Q: The target is a periplasmic heavy metal sensor from a Gemmatimonadales bacterium, possibly just one domain of it.

Target sequence: MSTGMMAGTTSGAAQHGVRPGAQRAQMIQTIERRFWARVVEDLGLNNDQATRLRATVREYSQRRRELERREGELKQALARQLRPGIAADQDSVAKLTNAFLDLRVEYAQSFRDEHREVGSYLSPVQQAQLLVVRERLMQRIRAIQQERDVQEQ

Starting binder: RRRRREFERLLEEADRKLREAVDDAINNPDGFSSLLEAVQLILDLIDQAPDIEELIEVVEILIEQLSKLFPDFGGVFSFFFFGDFDDDDD

Predicted complex (target, then binder):
Amino acid sequence: MSTGMMAGTTSGAAQHGVRPGAQRAQMIQTIERRFWARVVEDLGLNNDQATRLRATVREYSQRRRELERREGELKQALARQLRPGIAADQDSVAKLTNAFLDLRVEYAQSFRDEHREVGSYLSPVQQAQLLVVRERLMQRIRAIQQERDVQEQ
Amino acid sequence: RRRRREFERLLEEADRKLREAVDDAINNPDGFSSLLEAVQLILDLIDQAPDIEELIEVVEILIEQLSKLFPDFGGVFSFFFFGDFDDDDD
């Protein structure tokens, strides 16, 4: 009885190829690694700088991911208060909007804190080059997202 | 500056192939292999980009086209470029 499920599992496993989600993740990781390698090269980072920078970026990216999660929760709570036909609790709305704006400040400060930290091992020129690359990429991503939102209407 | 012109020509060709492959993948679930081929051409251009400005342009083309298939690609892509894209490095 316990061995009966092996036949179905073995057949599925033998025919299992890379799933579309796994191919997507692999493709994204490859692009990120190639781009990262070029950033390291073009900014003239040595191995120690590159290793430290990756660790710093990982740390602050995780902080920003948590802030984004909390922002989503605040947006949902605010949306519930602002539904048509709902008598909103004025104190809750005021607290939610203030908390939302405080998260925006914290998010922006995370980039300044990150910049300060990388300055302990990157030269000022390397720091500036990193900032320019990130700012240009973020601006392009925002522009693409905005254009796509308009086209979907 | 011949090198820059050749890079721009290759980029235009790869961009066109990526656009076609993305459109095919949207309309045909089995079109993913064409997409991978087009992406590989762009990855080769990442290696060949003569400077940071051209490198960013290559990446912008990827973000623009792949966002059509993966609607949150821009957000995920930006996060993975400067975030935790691989836990295996530990």
């Amino acid at each position: 009885m316990s061995t009966g499920m092996m036949a179905g599992t073995t057949s599925g496993a033998a025919q299992h190829g890379v799933r579309p989600g796994a191919q997507r993740a692999q493709m994204i990781q490859t692009i990120e690694r190639r781009f990262w390698a070029r950033v390291v090269e073009d900014l003239g980072l040595n191995n120690d700088q590159a290793t430290r920078l990756r660790a710093t970026v990982r740390e602050y990216s995780q902080r920003r991911r948590e802030l984004e999660r909390r922002e989503g929760e605040l947006k949902q709570a605010l949306a519930r208060q602002l539904r048509p036909g709902i008598a909103a609790d004025q104190d809750s709305v005021a607290k939610l909007t203030n908390a939302f704006l405080d998260l925006r400040v914290e998010y922006a400060q995370s980039f300044r804190d990150e910049h300060r930290e990388v300055g302990s091992y990157l030269s000022p020129v390397q720091q500036a080059q990193l900032l320019v690359v990130r700012e240009r990429l973020m601006q392009r991503i925002r522009a693409i997202q905005q254009e796509r939102d308009v086209q979907e209407q | 500056r011949r090198r820059r012109r050749e890079f721009e020509r290759l980029l235009e060709e790869a961009d066109r192939k990526l656009r076609e492959a993305v459109d095919d993948a949207i309309n045909n679930p089995d079109g993913f292999s064409s997409l991978l081929e087009a992406v590989q051409l762009i990855l080769d251009l990442i290696d060949q980009a003569p400077d940071i400005e051209e490198l960013i342009e290559v990446v912008e083309i990827l973000i623009e086209q792949l966002s059509k298939l993966f609607p949150d690609f821009g957000g995920v892509f930006s996060f993975f470029f400067f975030g935790d894209f691989d836990d295996d490095d530990d």

A: All structures and binding outcomes here are computed predictions, not experimental measurements.

Q: The first design is I52L/F82T/D84G. Binder Ile52 rests against target Asp42 and Val133, Phe82 grazes target Val57, Arg58 and Ser61, and Asp84 forms a salt bridge with that arginine. How does it compare with the start?

A: It is predicted to bind better and becomes the running best. Leu52 keeps the old contacts and adds target Leu43, Thr82 touches the target only lightly, and Gly84 has no lasting partner. Binder Phe81 also gains target Leu137. Better hydrophobic packing may outweigh the lost salt bridge, but no mutation can be credited alone.

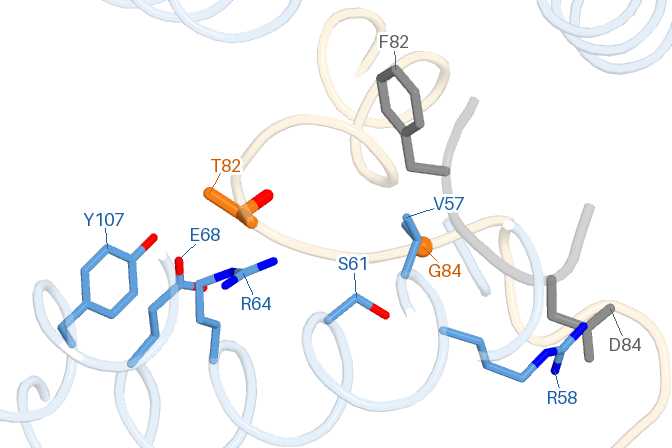
F82T and D84G near target Arg58, Ser61 and Tyr107, with old side chains gray, new ones orange and target residues blue. Each close-up shows one of several predicted models, with close polar atoms joined by dashes; the discussion ignores those that don't recur across predictions.

Q: In the binder, Glu64 pairs with target Arg140, Thr82 skims target Ser61, Arg64, Glu68 and Tyr107, and Asp86 brushes target Glu32. Does E64L/T82F/D86E retain, exceed or fall short of the running best's binding?

A: It falls short in the predictions. The binder shifts, with Leu64 against target Ile144, Phe82 against Trp36 and Glu86 just reaching Arg58. Losing the charge pair with Arg140 is one plausible cost.

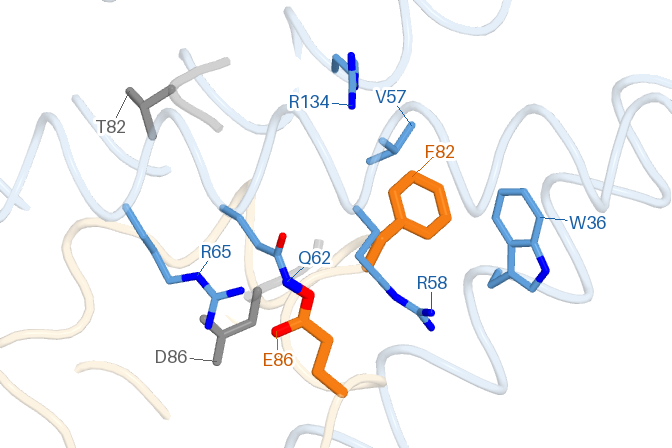
T82F and D86E, shown with target Trp36, Val57 and Arg58.

Q: Binder Ile46 lies against target Arg34, the backbones of Ile46 and Ala49 hydrogen-bond to target Arg38, and Gln48 grazes it. Does I46D/Q48E/A49I hold on as well?

A: No, its predicted hold is far weaker. Asp46 forms a salt bridge with Arg38 and Ile49 keeps the backbone bond, but Glu48 has no steady partner and the pose moves. The new charge pair may be a poor substitute for isoleucine covering the nonpolar stem of Arg34.

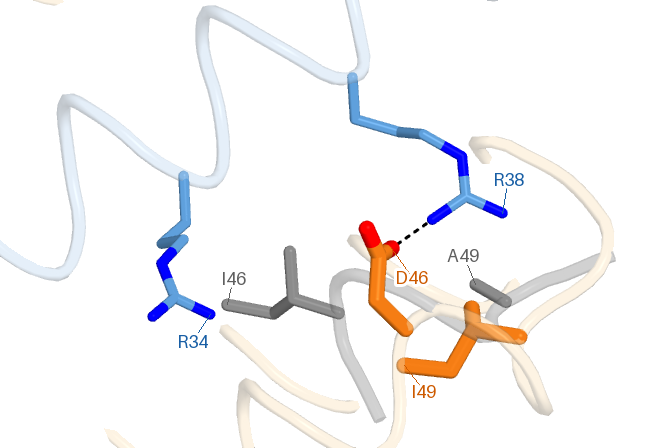
I46D and A49I beside target Arg34 and Arg38.

Q: Binder Phe80 contacts target Phe35 and makes a backbone hydrogen bond to target Arg134. Does F80Y make the binder stick better?

A: No, predicted binding stays roughly level, and the mutation is not kept. Tyr80 lies against target Trp36 instead, suggesting that this loop can trade one aromatic neighbor for another.

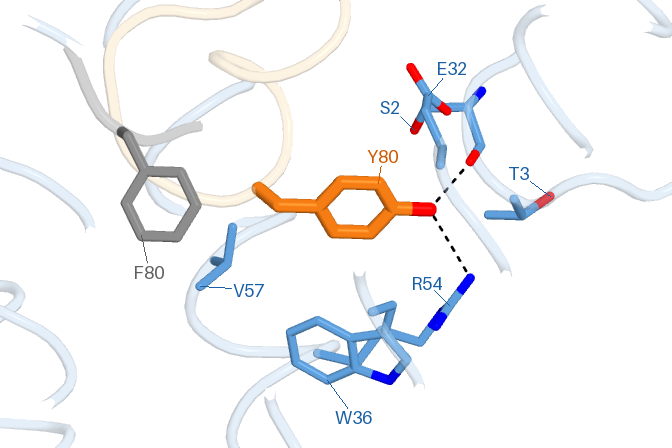
F80Y, shown with target Glu32, Trp36 and Val57.

Q: Binder Leu35 sits against target Met27. Is L35Y harmful or helpful?

A: Harmful, by the prediction. Tyr35 still meets Met27, but the binder shifts, and despite gains elsewhere, its Leu36, Val39 and Leu43 lose contact with target Met27, Ile31 and Arg34, respectively. The larger ring probably disturbs how this helix sits.

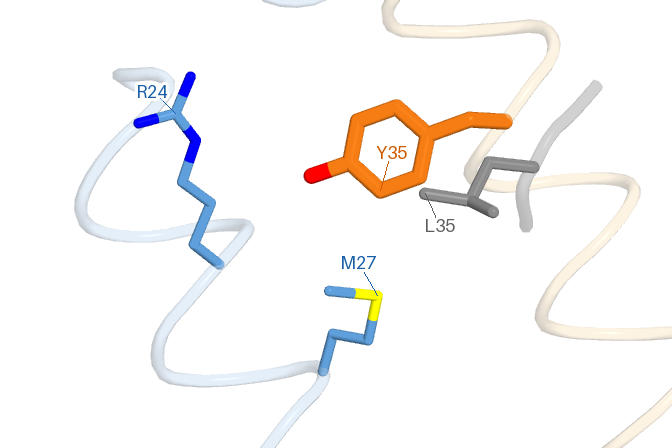
L35Y next to target Arg24 and Met27.

Q: Binder Pro50 has no regular partner, Phe80 meets target Phe35 and Arg134, and Phe81 meets target Arg134 and Leu137. How does P50A/F80I/F81P compare with the running best?

A: It is predicted to bind better, and all three mutations carry forward. In an altered pose, Ala50 grazes target Arg38, Ile80 has no steady contact and Pro81 stays against Arg134. The contacts do not explain the gain, though proline might usefully stiffen the loop.

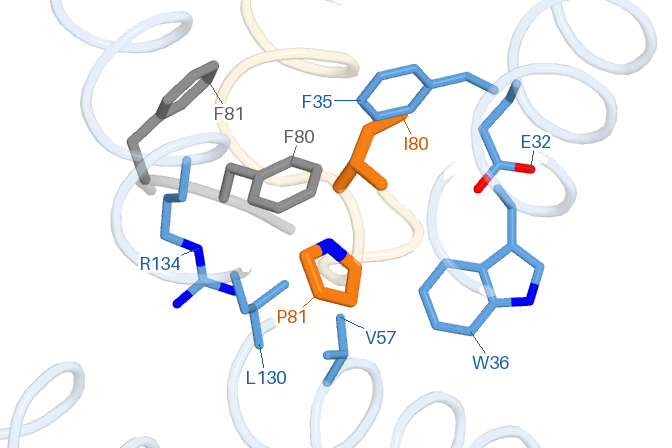
F80I and F81P, shown with target Phe35, Trp36 and Arg134.

Q: Binder Leu55 contacts target Phe35 and Arg38, Ile56 contacts target Val133 and Arg136, and Pro81 contacts target Arg134. Does L55P/I56A/P81L retain, exceed or fall short of the running best's binding?

A: It falls far short in the predictions, which cannot place the binder reliably. Proline inside a helix is the likeliest cause, since it breaks backbone hydrogen bonding, but the mutations are not separated here.

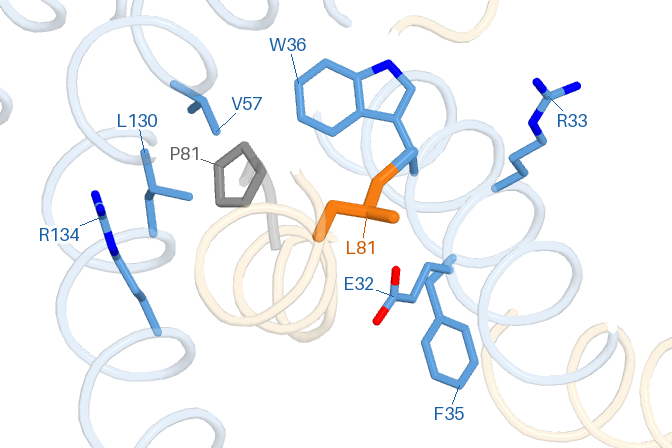
P81L, shown with target Phe35, Trp36 and Arg134.

Q: Binder Leu43 covers target Thr30, Ile31 and Arg34, Ala49's backbone bonds to target Arg38, and Pro81 meets target Arg134. Does L43Q/A49L/P81K hold on as well?

A: No, it is expected to hold less well. Gln43 contacts Arg34, with a backbone hydrogen bond, but leaves Thr30 and Ile31. Leu49 keeps its backbone bond, and Lys81 only brushes target Ile141. Polar side chains may suit positions 43 and 81 poorly.

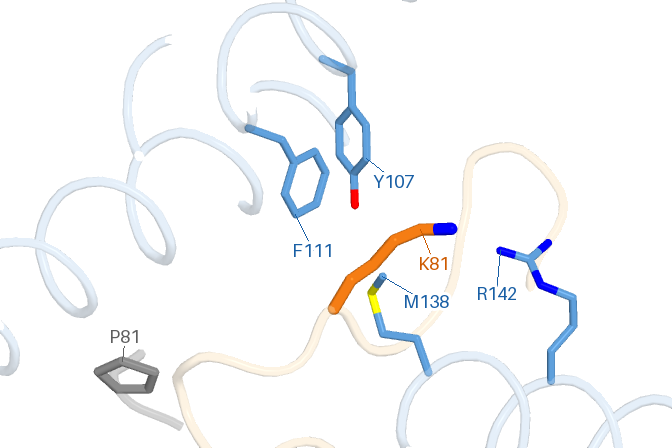
P81K, shown with target Tyr107, Phe111 and Met138.

Q: Binder Leu55 lies against target Phe35 and Arg38. Does L55F make the binder stick better?

A: No, computed binding is about the same, so leucine stays. Phe55 adds target Val39, while binder Phe73 loses target Ile28. Gains and losses may cancel.

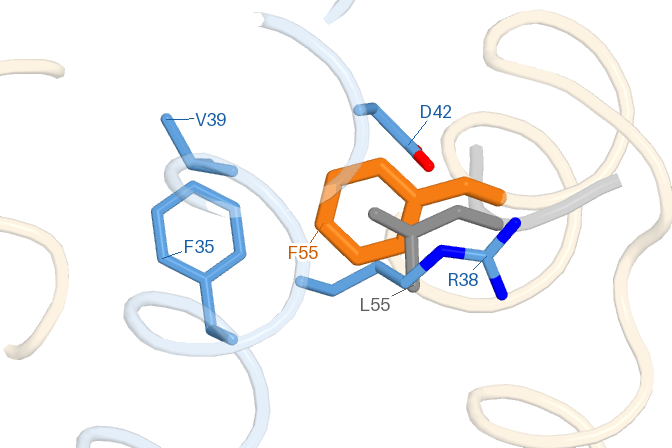
L55F among target Phe35, Arg38, Val39 and Asp42.

Q: Binder Gly74, in a helix, only just reaches target Ile141. Is G74L harmful or helpful?

A: Helpful, according to the prediction, and it joins the running best. Leu74 settles against target Ile141 and Gln145. It probably covers surface that glycine leaves bare, and leucine also favors a helix more.

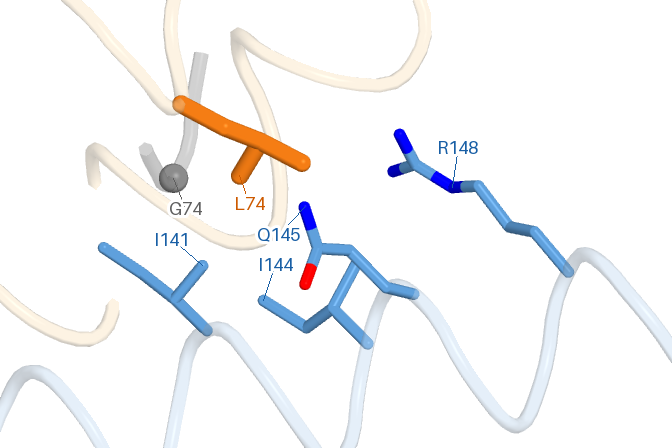
G74L near target Ile141, Ile144, Gln145 and Arg148.

Q: With Leu74 in place, binder Leu55 still meets target Phe35 and Arg38. How does L55F compare with the running best now?

A: It is predicted to bind worse. Phe55 again adds target Val39, but binder Leu52 loses target Leu43 and Gln129, and binder Leu43 loses target Thr30. The ring seems to gain its contact at other residues' expense, with a net effect that depends on the rest of the binder.

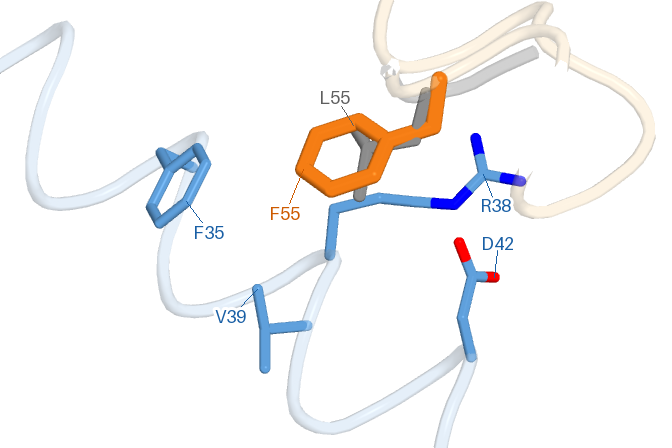
L55F beside target Phe35, Arg38 and Val39.

Q: Alongside those Leu55 contacts, binder Val76 touches target Ile28 and Glu32, and Ser78 skims target Val57 and Ser61. Does L55F/V76A/S78A retain, exceed or fall short of the running best's binding?

A: Its computed binding falls short. Phe55 reaches target Val39, Ala76 keeps only faint contacts and Ala78 meets target Arg58. Binder Leu43, Ile46 and Leu52 each lose some packing. L55F alone already does worse here, so the alanines need not be responsible.

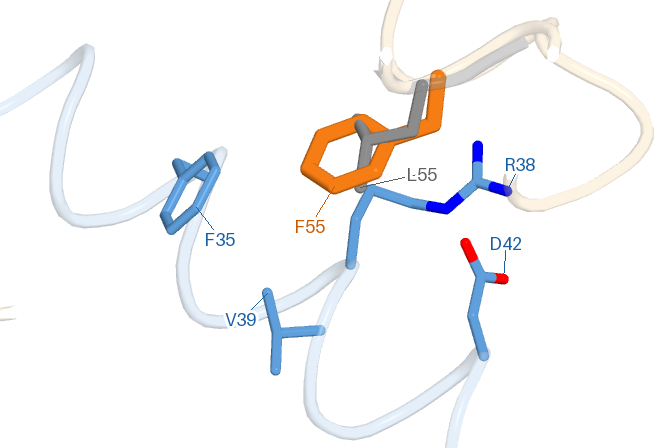
L55F, shown with target Phe35, Arg38, Val39 and Asp42.

Q: Binder Ala49 bonds through its backbone to target Arg38, Ala50 grazes that arginine, and Phe70 lies against target Arg24 and Met27. Does A49G/A50Y/F70Y hold on as well?

A: No, the modelled hold is weaker. Tyr70 keeps the same partners and Tyr50 brushes target Arg38 and Asp42, but Gly49 loses the hydrogen bond. Glycine may loosen the turn that presents the backbone to Arg38.

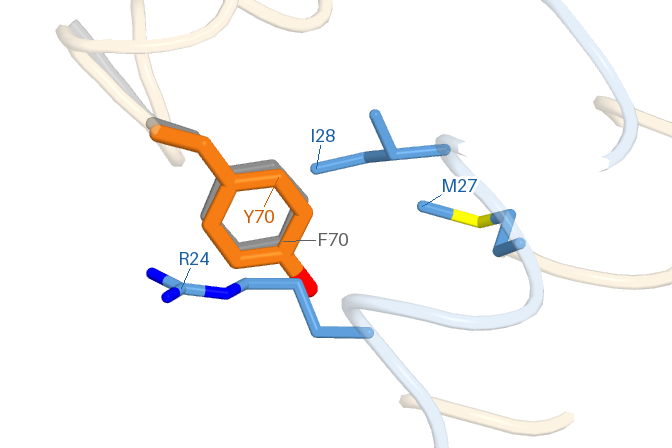
F70Y near target Arg24, Met27 and Ile28.

Q: Binder Pro29 has no steady partner, Phe77 nestles against target Ile31, Glu32 and Phe35, and Ser78 skims target Val57 and Ser61. Does P29H/F77V/S78T make the binder stick better?

A: No, predicted binding worsens. His29 finds no partner either, while Val77 and Thr78 merely graze target Leu137 and Arg134, respectively. The pose changes, and binder Phe79 loses target Val57 and Arg134. Valine is probably too small to anchor the loop as Phe77 does.

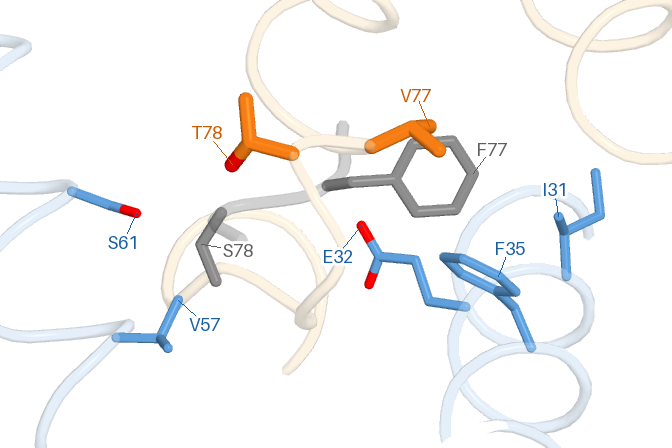
F77V and S78T, shown with target Ile31, Glu32, Phe35 and Ser61.

Q: Binder Ile42 makes no lasting contact, Ile56 meets target Val133 and Arg136, and Phe85 lies among target Leu67, Glu71, Leu103, Arg104 and Tyr107. Is I42Q/I56A/F85G harmful or helpful?

A: Helpful in the predictions, and all three are kept. Gln42 and Gly85 have no steady partners, while Ala56 sits against target Arg136 and Leu137. Binder Leu52 trades target Val133 for Val39, Glu60 gains target Leu137, and Glu64 gains a backbone hydrogen bond with target Arg148, though Glu53 loses its salt bridge to Arg136. Alanine may let the helix settle differently, but its contribution is not isolated.

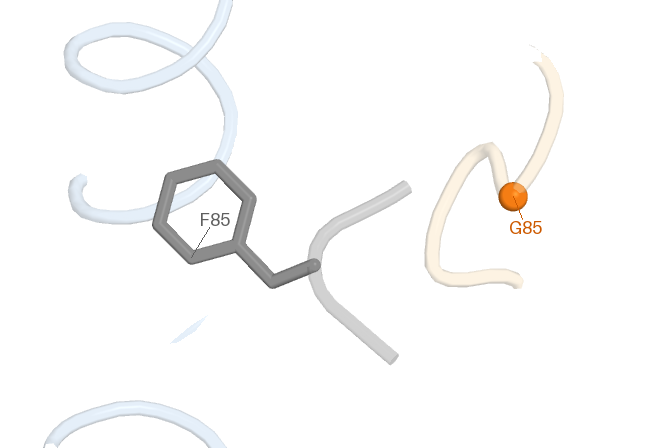
F85G, with no target residue near enough to be drawn.

Q: Which design is best overall?

A: That one, which carries I42Q/P50A/I52L/I56A/G74L/F80I/F81P/F82T/D84G/F85G. It is predicted to bind far better than the start, with a confidently modelled interface.

Final binder: RRRRREFERLLEEADRKLREAVDDAINNPDGFSSLLEAVQLQLDLIDQAADLEELAEVVEILIEQLSKLFPDFLGVFSFIPTGGGDDDDD

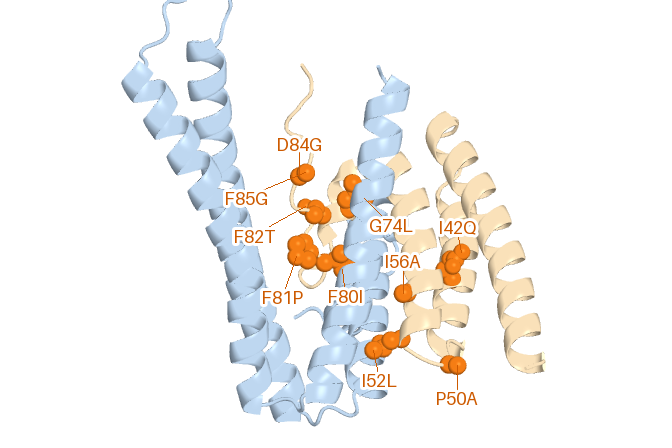
The whole final complex, with the target pale blue, the binder pale orange and side chains that differ from the start as orange spheres.

Q: What does this target want from a binder?

A: The predictions favor a broad hydrophobic face edged by polar contacts. Binder Leu35, Val39, Leu43 and Ile46 supply aliphatic packing along target Met27, Ile31 and the stem of Arg34. Binder Leu52, Leu55, Val59 and Ile63 cover target Phe35, Val39, Leu43, Leu137 and Ile141, with alanine sufficient at position 56. Leucine at binder position 74, near target Ile141 and Gln145, is the one improvement traced to a single mutation.

Binder Phe70, Phe73, Phe77 and Phe79 provide aromatic anchors, with Phe77 and Phe79 against target Phe35 and the neighboring Pro81 against target Arg134. Acidic binder residues Asp47, Glu60, Glu64 and Asp72 pair with target Arg34, Arg136, Arg140 and Arg24, respectively, while the binder's backbone at 46 and 49 holds target Arg38.

The predictions argue against tyrosine at binder position 35 and find no benefit in phenylalanine at 55. Less certainly, because these come with other mutations, they disfavor proline at 55, polar residues at 43 and 46, glycine at 49, a small side chain at 77 and losing the acid at 64. The binder's tail contacts at 84 and 85 appear dispensable.